The target was a bacterial thiol peroxidase, with this sequence: MSIERSRIVTFAGNPVTLIGSEIRVGDKAPNFEVLANDLSKVTLEDSKGKVRLISCVPSLDTGVCDAQTRQFNQLASNLGNDVEVLTISVDLPFAQKRWCGAAGIEQAQTLSDHFKMSFGTAYGTYIKEHRLECRAVFVVDENDVVQYVEYVPEITEHPNYEAAIQAIKSFIKVKK

The starting minibinder had this sequence: DEEFRAYRLLGEAREEVHRRIEAAFAEGDAGWRELIASVRRLGRSDPLPGSLSRRLLRDYADQLEEYREFYRRQ

Predicted complex (target, then binder):
């Protein structure tokens, strides 16, 4: 039975319930199974050995989700092959592909949690009432250890882009 | 209000798809047809023609048809 967490985030000021346990810095990052745009399965293990920026958004076709995805896509472009940017939402895979094409997104990968809610359940981002993801950002290092966590308290607001970027840059600089 | 109810109903449809998706893969095209039909029936459970609920569920079912068609061709 999945844990239900109340009073963690709001959606346009309305309380919502998150399903799943809170992820904390230092945790071993849970695995998940999501779908790429071509319906192939993607897991956390597929990017092991890279630092992963996980950008979790309710829906790609909203203004804040669009901005969040574009910001992290720009980050991925600047950092090259040292970072994998994973954008997760409950949008269906073909809808995500159409969004990427229209937006000119080349570096960030969009991944669908639609059918299984595997990511949402494992990372505690699953909004029970709407079966959406809340807005969240995670940084997972190359050894699957969580190094940054933000559950955005009001889902319609932006995440802390600078904090997430600094967390990633710290790992990249230390390795070099 | 109408928006809140409509998005709650869409969430119910997503949950129904979640419960049935493995059966759809196992049963092939017939399973996909029944899955999509169940989503369309849920949309029609709102008594107001042209309501947001009906539009959202119709759009969702139409998106699911893309996957039925994809898997039918495989």
């Amino acid at each position: 039975m999945s844990i239900e967490r109340s009073r963690i985030v709001t959606f346009a000021g309305n309380p919502v319930t998150l399903i799943g346990s809170e992820i904390r810095v230092g945790d071993k990052a849970p695995n998940f199974e999501v779908l790429a745009n071509d319906l192939s399965k993607v897991t956390l293990e597929d990017s092991k050995g890279k630092v992963r920026l996980i950008s979790c958004v309710p829906s790609l076709d909203t203004g804040v989700c669009d901005a969040q995805t574009r910001q992290f896509n720009q980050l991925a472009s600047n950092l090259g092959n040292d970072v994998e940017v994973l954008t997760i939402s409950v949008d269906l895979p073909f809808a995500q592909k159409r969004w990427c094409g229209a937006a000119g997104i080349e570096q960030a990968q969009t991944l669908s949690d639609h059918f299984k809610m595997s990511f949402g359940t494992a990372y505690g981002t699953y909004i029970k009432e709407h079966r959406l993801e809340c807005r969240a950002v995670f940084v997972v290092d190359e050894n699957d250890v969580v190094q940054y966590v933000e559950y955005v308290p009001e889902i319609t607001e932006h995440p802390n882009y600078e904090a997430a970027i600094q967390a990633i840059k710290s790992f990249i600089k230390v390795k070099k | 209000d109408e928006e809140f109810r409509a998005y709650r109903l869409l969430g119910e449809a997503r949950e129904e798809v979640h419960r049935r998706i493995e059966a759809a893969f196992a049963e092939g095209d017939a399973g996909w047809r029944e899955l999509i039909a169940s989503v369309r029936r849920l949309g029609r459970s709102d008594p107001l023609p042209g309501s947001l609920s009906r539009r959202l569920l119709r759009d969702y079912a139409d998106q699911l048809e893309e996957y039925r068609e994809f898997y039918r061709r495989q």

All structures and effects on binding described here were computed, and none was measured.

We begin with I21L+F25A, which made the design far less likely to bind, by the model. In the starting design, our incumbent, I21 on helix 1 rested against the target's F115, while F25 had no steady contact with the target. The variant could not be placed with confidence. Leucine may have fitted poorly, or losing the phenylalanine ring may have loosened the binder's own fold.

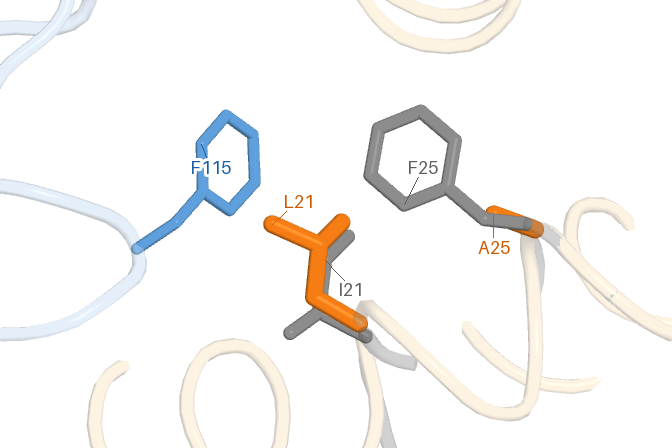
I21L+F25A is laid onto the incumbent's pose beside target F115, with old side chains in gray, new ones in orange and target residues in blue. The close-ups each come from a single predicted structure, whose polar contacts are dashed; the text counts only contacts that most of the models share.

Round two tried G11M+Q63E, and the result was far inferior by the score. The binder's G11, on helix 1, had only grazed target H130 and R131, and Q63, on helix 3, had leaned on target L92. No reliable pose emerged afterward. Methionine may have needed more room than there was, and glutamate would have put a charge beside a hydrophobic side chain.

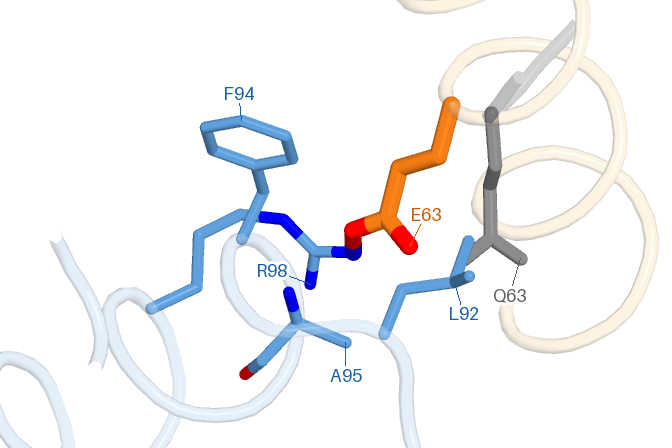
Q63E is shown with target L92, F94, A95 and R98.

Next came R14K+E15H, both on helix 1, and the model judged it less likely to bind than the incumbent. R14 had hydrogen-bonded to the backbone of target H130, whereas lysine simply lay against target R131 and L132. E15 had made a salt bridge with R131 and a hydrogen bond to target Y126; histidine instead touched R131 and bonded to the backbone of target K128. Elsewhere, binder F4 picked up target F11, but binder Y60 let go of target H114. The new contacts apparently did not repay the lost polar ones.

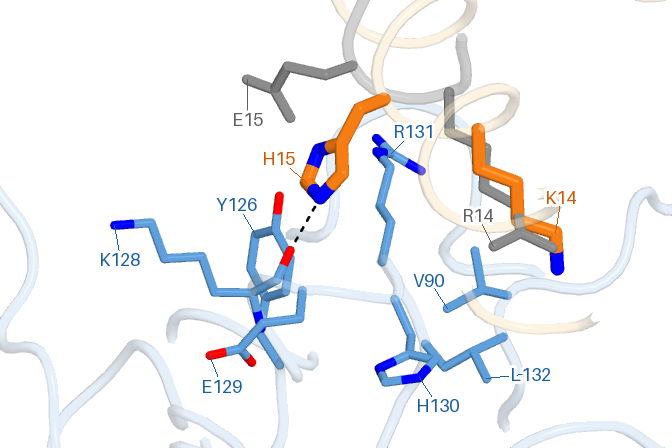
R14K+E15H is shown among target Y126, K128, H130, R131 and L132.

In round four, Q63F+Y71I proved far inferior by the score. These helix 3 positions had met two target leucines, Q63 against L92 and Y71 against L39. Hydrophobic replacements might seem natural partners for leucine, yet the model found no convincing arrangement of the complex, so there were no new contacts to explain the loss.

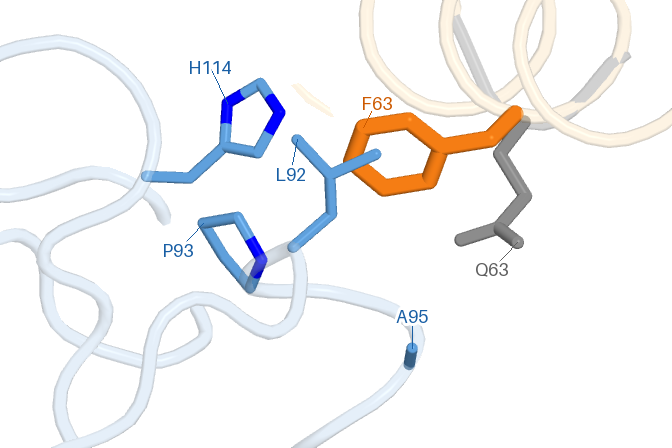
Q63F is overlaid on the incumbent's pose near target L92, P93, A95 and H114.

With F4P+E66D, binding became far less likely, by the model. Binder F4 had only brushed target H130, while E66 had formed a salt bridge with target R98. The variant had no trustworthy pose. Proline could have disturbed the beginning of helix 1, and aspartate, though still negative, is one carbon shorter and may have struggled to reach the arginine.

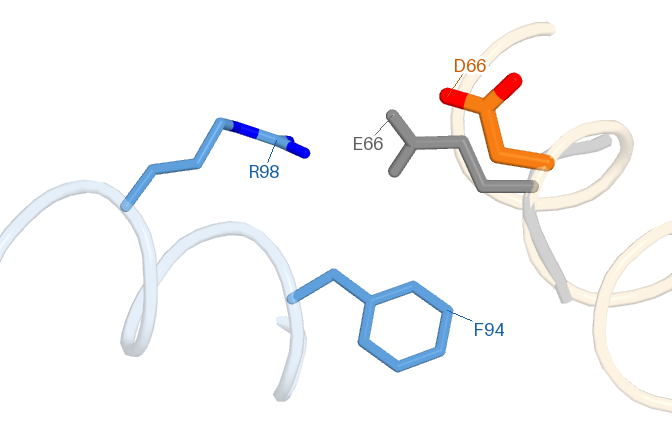
E66D is laid onto the incumbent's pose next to target F94 and R98.

Round six brought Y60A+Y67K, which came out far inferior by the score. On helix 3, Y60 had contacted target L92 and hydrogen-bonded to H114. Y67 had nestled among target L39, L92, P93 and F94, bonding to the backbone of F94. Tyrosine offers a broad ring and a polar tip together, which neither alanine nor lysine can reproduce. That may be why the model could no longer settle on a pose.

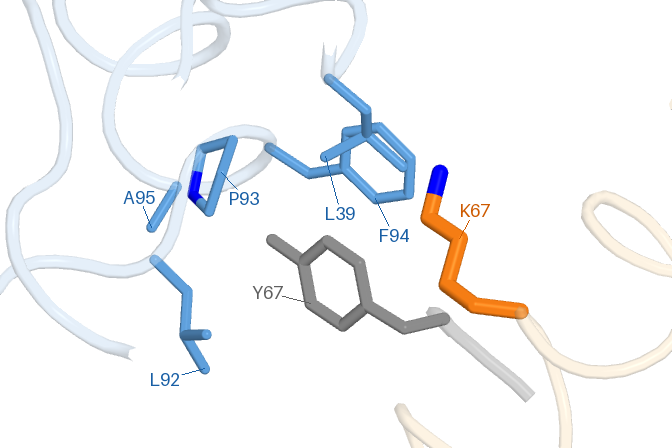
Y67K is superimposed on the incumbent's pose among target L39, L92, P93 and F94.

The model then rated R14E+Y60I far less likely to bind, and the starting design stayed the incumbent. The variant's placement was uncertain, but the old contacts suggested reasons. Glutamate reversed the charge at binder position 14 and could hardly replace arginine as a hydrogen-bond donor to the backbone of target H130. Isoleucine, for its part, had no hydroxyl to offer target H114.

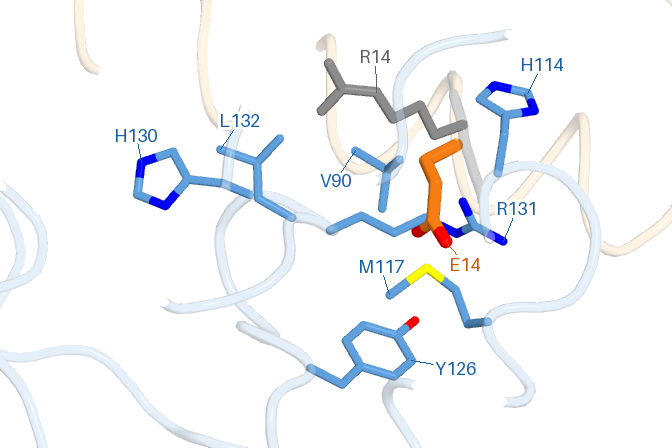
R14E is laid onto the incumbent's pose near target V90, H114, H130 and R131.

Round eight tried Y7S+I21V, which was far superior by the score and became the incumbent. Binder Y7 had lain against target H130, and the much smaller serine now hydrogen-bonded to it. Valine kept the contact that I21 had made with target F115. Meanwhile, binder R8 reached target E129 and H130, and binder R14 reached target H114. Removing the bulky ring plausibly let helix 1 settle closer, although this round alone could not divide the credit.

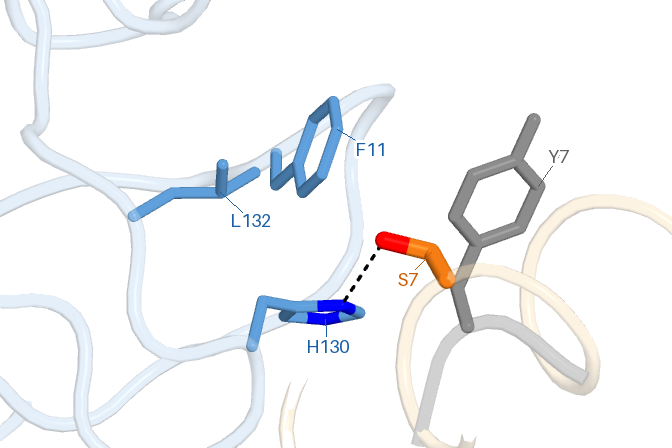
Y7S is shown with target F11, H130 and L132.

On that new background, Q63I+E66R left the design far less likely to bind, by the model. Binder E66 had been touching target F94 and pairing with target R98, so arginine there would have set two positive charges face to face. Isoleucine at 63 also put a branched hydrophobic group in place of an amide. With no dependable pose to inspect, repulsion remained only a reasonable guess.

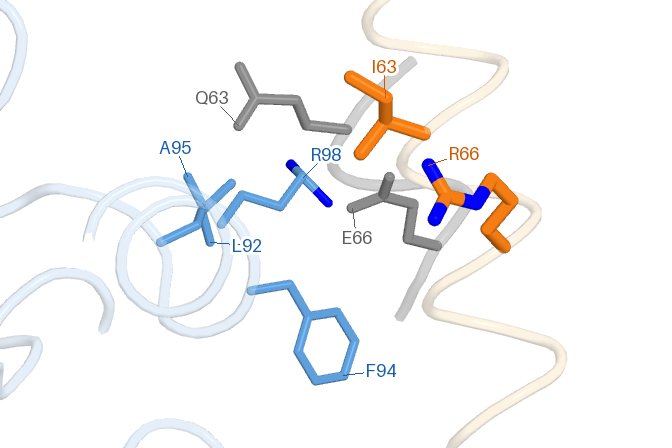
Q63I+E66R is overlaid on the incumbent's pose beside target L92, F94, A95 and R98.

In round ten, the score put S7T+H18Y far below the incumbent. Binder S7 had bonded to target H130, while H18 had bonded to target R131 and the backbone of F115 and had touched K116. The variant could not be positioned reliably. Threonine kept a hydroxyl but added a methyl group, and tyrosine reached farther than histidine, so either could have upset these close polar contacts.

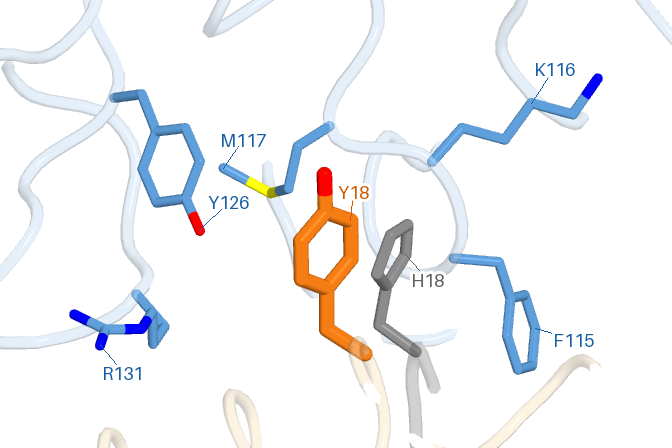
H18Y is shown among target F115, K116, Y126 and R131.

Then came F4Y+V21I, which was more likely to bind, by the model, and was carried forward. Binder F4 had by now settled against target F11, N14 and H130. Tyrosine preserved those contacts and added a hydrogen bond to H130, a possible source of the gain. Isoleucine, like valine, met target F115, although binder V17 lost touch with F115 and binder H18 with target K116. Since position 21 was back to its original residue, the advance over the start evidently did not require valine there.

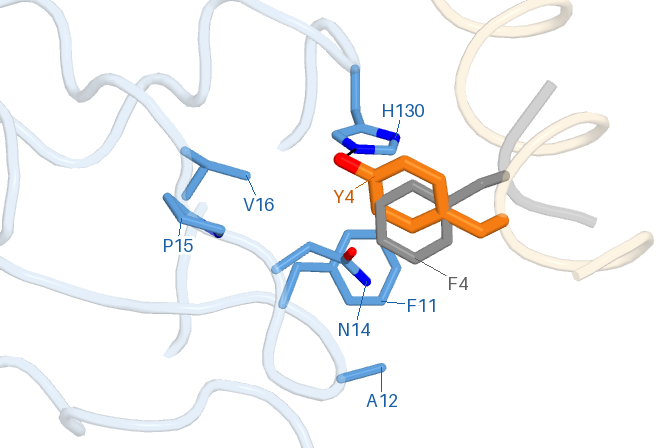
F4Y is shown with target F11, N14 and H130.

Round twelve, Y4Q+R8T, was far inferior by the score. Binder Y4 had spread its ring across target F11, N14 and H130, and R8 had stretched along target E129 and H130. No credible pose was found for the variant. Glutamine lacks the flat aromatic face and threonine lacks arginine's reach, so this end of helix 1 probably lost much of its footing.

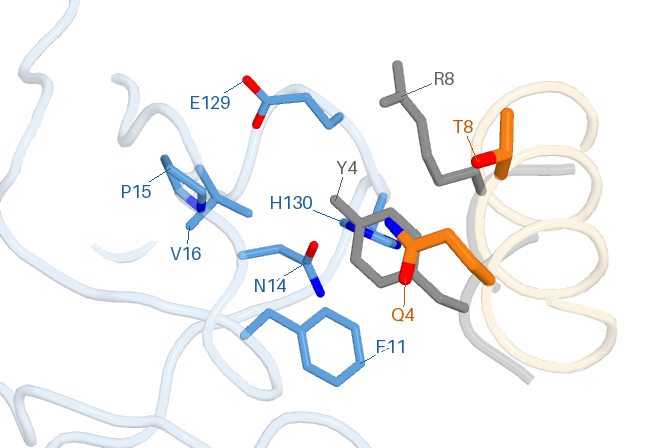
Y4Q+R8T is laid onto the incumbent's pose near target F11, N14, E129 and H130.

The next pair was S7Y+R14Y, and the model found it far less likely to bind. Binder S7 had touched target F11 and bonded to H130, but the restored tyrosine held no steady contact. R14 had lain against target V90, H114, R131 and L132 while bonding to the backbones of H130 and R131. Y14 only touched H114 and R131, with neither bond, and binder Y4 also slipped off target F11. Large rings seemed poor substitutes for well-placed hydrogen bonds here.

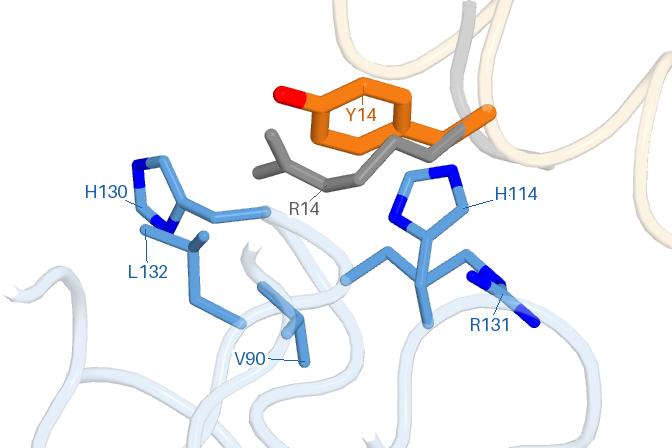
R14Y is shown among target V90, H114, H130, R131 and L132.

Round fourteen introduced E3F+H18V, which was superior by the score and took over as the incumbent. Binder E3 had made no lasting contact, whereas phenylalanine met the target's F11. At binder position 18, valine gave up histidine's hydrogen bonds to target R131 and the F115 backbone, and sat against F115 instead. The binder also lost the salt bridge from E15 to target R131, along with contacts from R14 to target L132 and from E66 to target F94. Covering the two target phenylalanines with hydrophobic groups may have outweighed those losses, though neither change was tested alone.

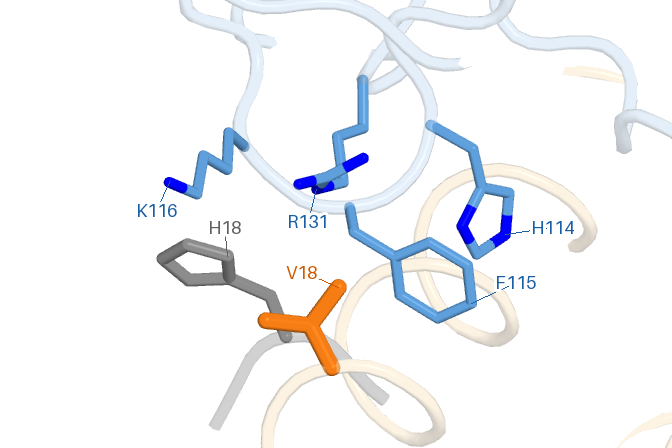
H18V is shown with target H114, F115, K116 and R131.

At the same two positions, F3I+V18Y made binding far less likely, by the model. Isoleucine failed to hold target F11, and tyrosine lay against target R131 rather than F115. The binder regained the E15 salt bridge and contacts from Q63 to target L92 and from E66 to target F94, while R8 lost a backbone hydrogen bond to target H130. This again suggested that covering the phenylalanines mattered more than that salt bridge.

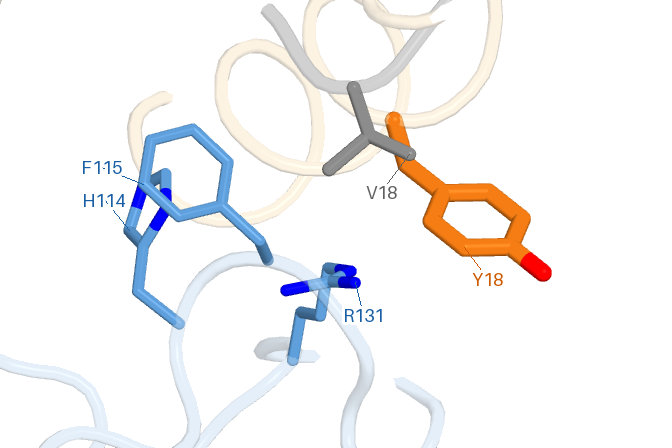
V18Y is shown beside target H114, F115 and R131.

Round sixteen tried Q63K+F70G, and it was far inferior by the score. Binder Q63 had only skimmed target L92, A95 and R98, while F70 had rested on target L39 and F94. The model could not place the variant with any assurance. Glycine removed the ring and may have weakened helix 3, and lysine would have brought a positive charge near R98.

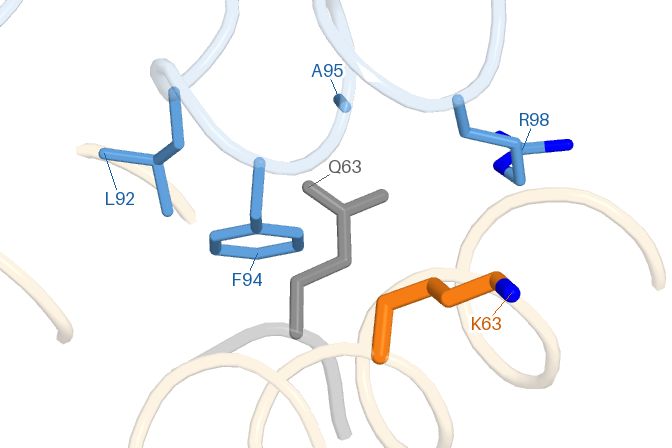
Q63K is shown with target L92, F94, A95 and R98.

The best design was therefore the one from round fourteen, which differed from the start by E3F+F4Y+Y7S+H18V. It was far superior to the start by the score, and its interface was predicted with confidence.

Its sequence was: DEFYRASRLLGEAREEVVRRIEAAFAEGDAGWRELIASVRRLGRSDPLPGSLSRRLLRDYADQLEEYREFYRRQ

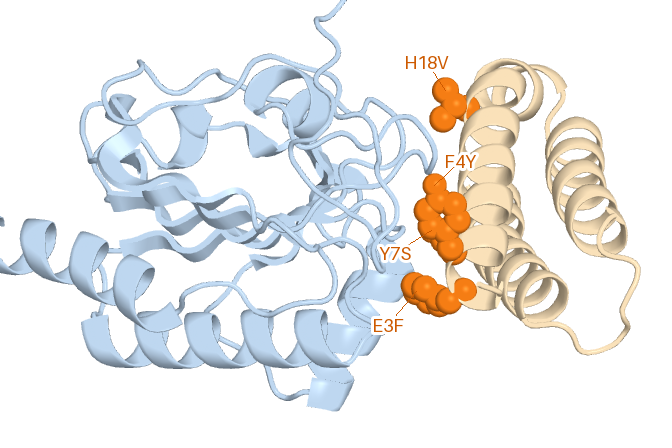
The whole final complex is shown with the target in pale blue, the binder in pale orange and the side chains that differ from the start as orange spheres.

So what did this target want from a binder? Changes always came in pairs, so the lessons for single positions are inferences. On helix 1, the predictions favored aromatic rings at 3 and 4 against target F11, with the ring at 4 also covering N14 and H130. They favored a small serine at 7 bonding to target H130, a long arginine at 8 beside it, and arginine at 14 bonding to the backbone of target H130 and R131. Over target F115, they favored compact hydrophobic side chains: valine at 18, and isoleucine or valine at 21.

On helix 3, the predictions favored what was already there. Tyrosines at 60 and 67 covered the target's hydrophobic patch around L92 while bonding to H114 and the F94 backbone. Phenylalanine at 70 met target L39 and F94, and glutamate at 66 paired with target R98. Every pair that replaced glutamine at 63 fared badly, although its light contacts did not explain why.

The predictions disfavored designs with tyrosine at 7, 14 or 18, any tested substitute for arginine at 14, or a positive charge facing target R98. They also disfavored those that traded the interface's aromatic rings at 3, 4, 60, 67 or 70 for nonaromatic side chains, including helix breakers such as proline and glycine.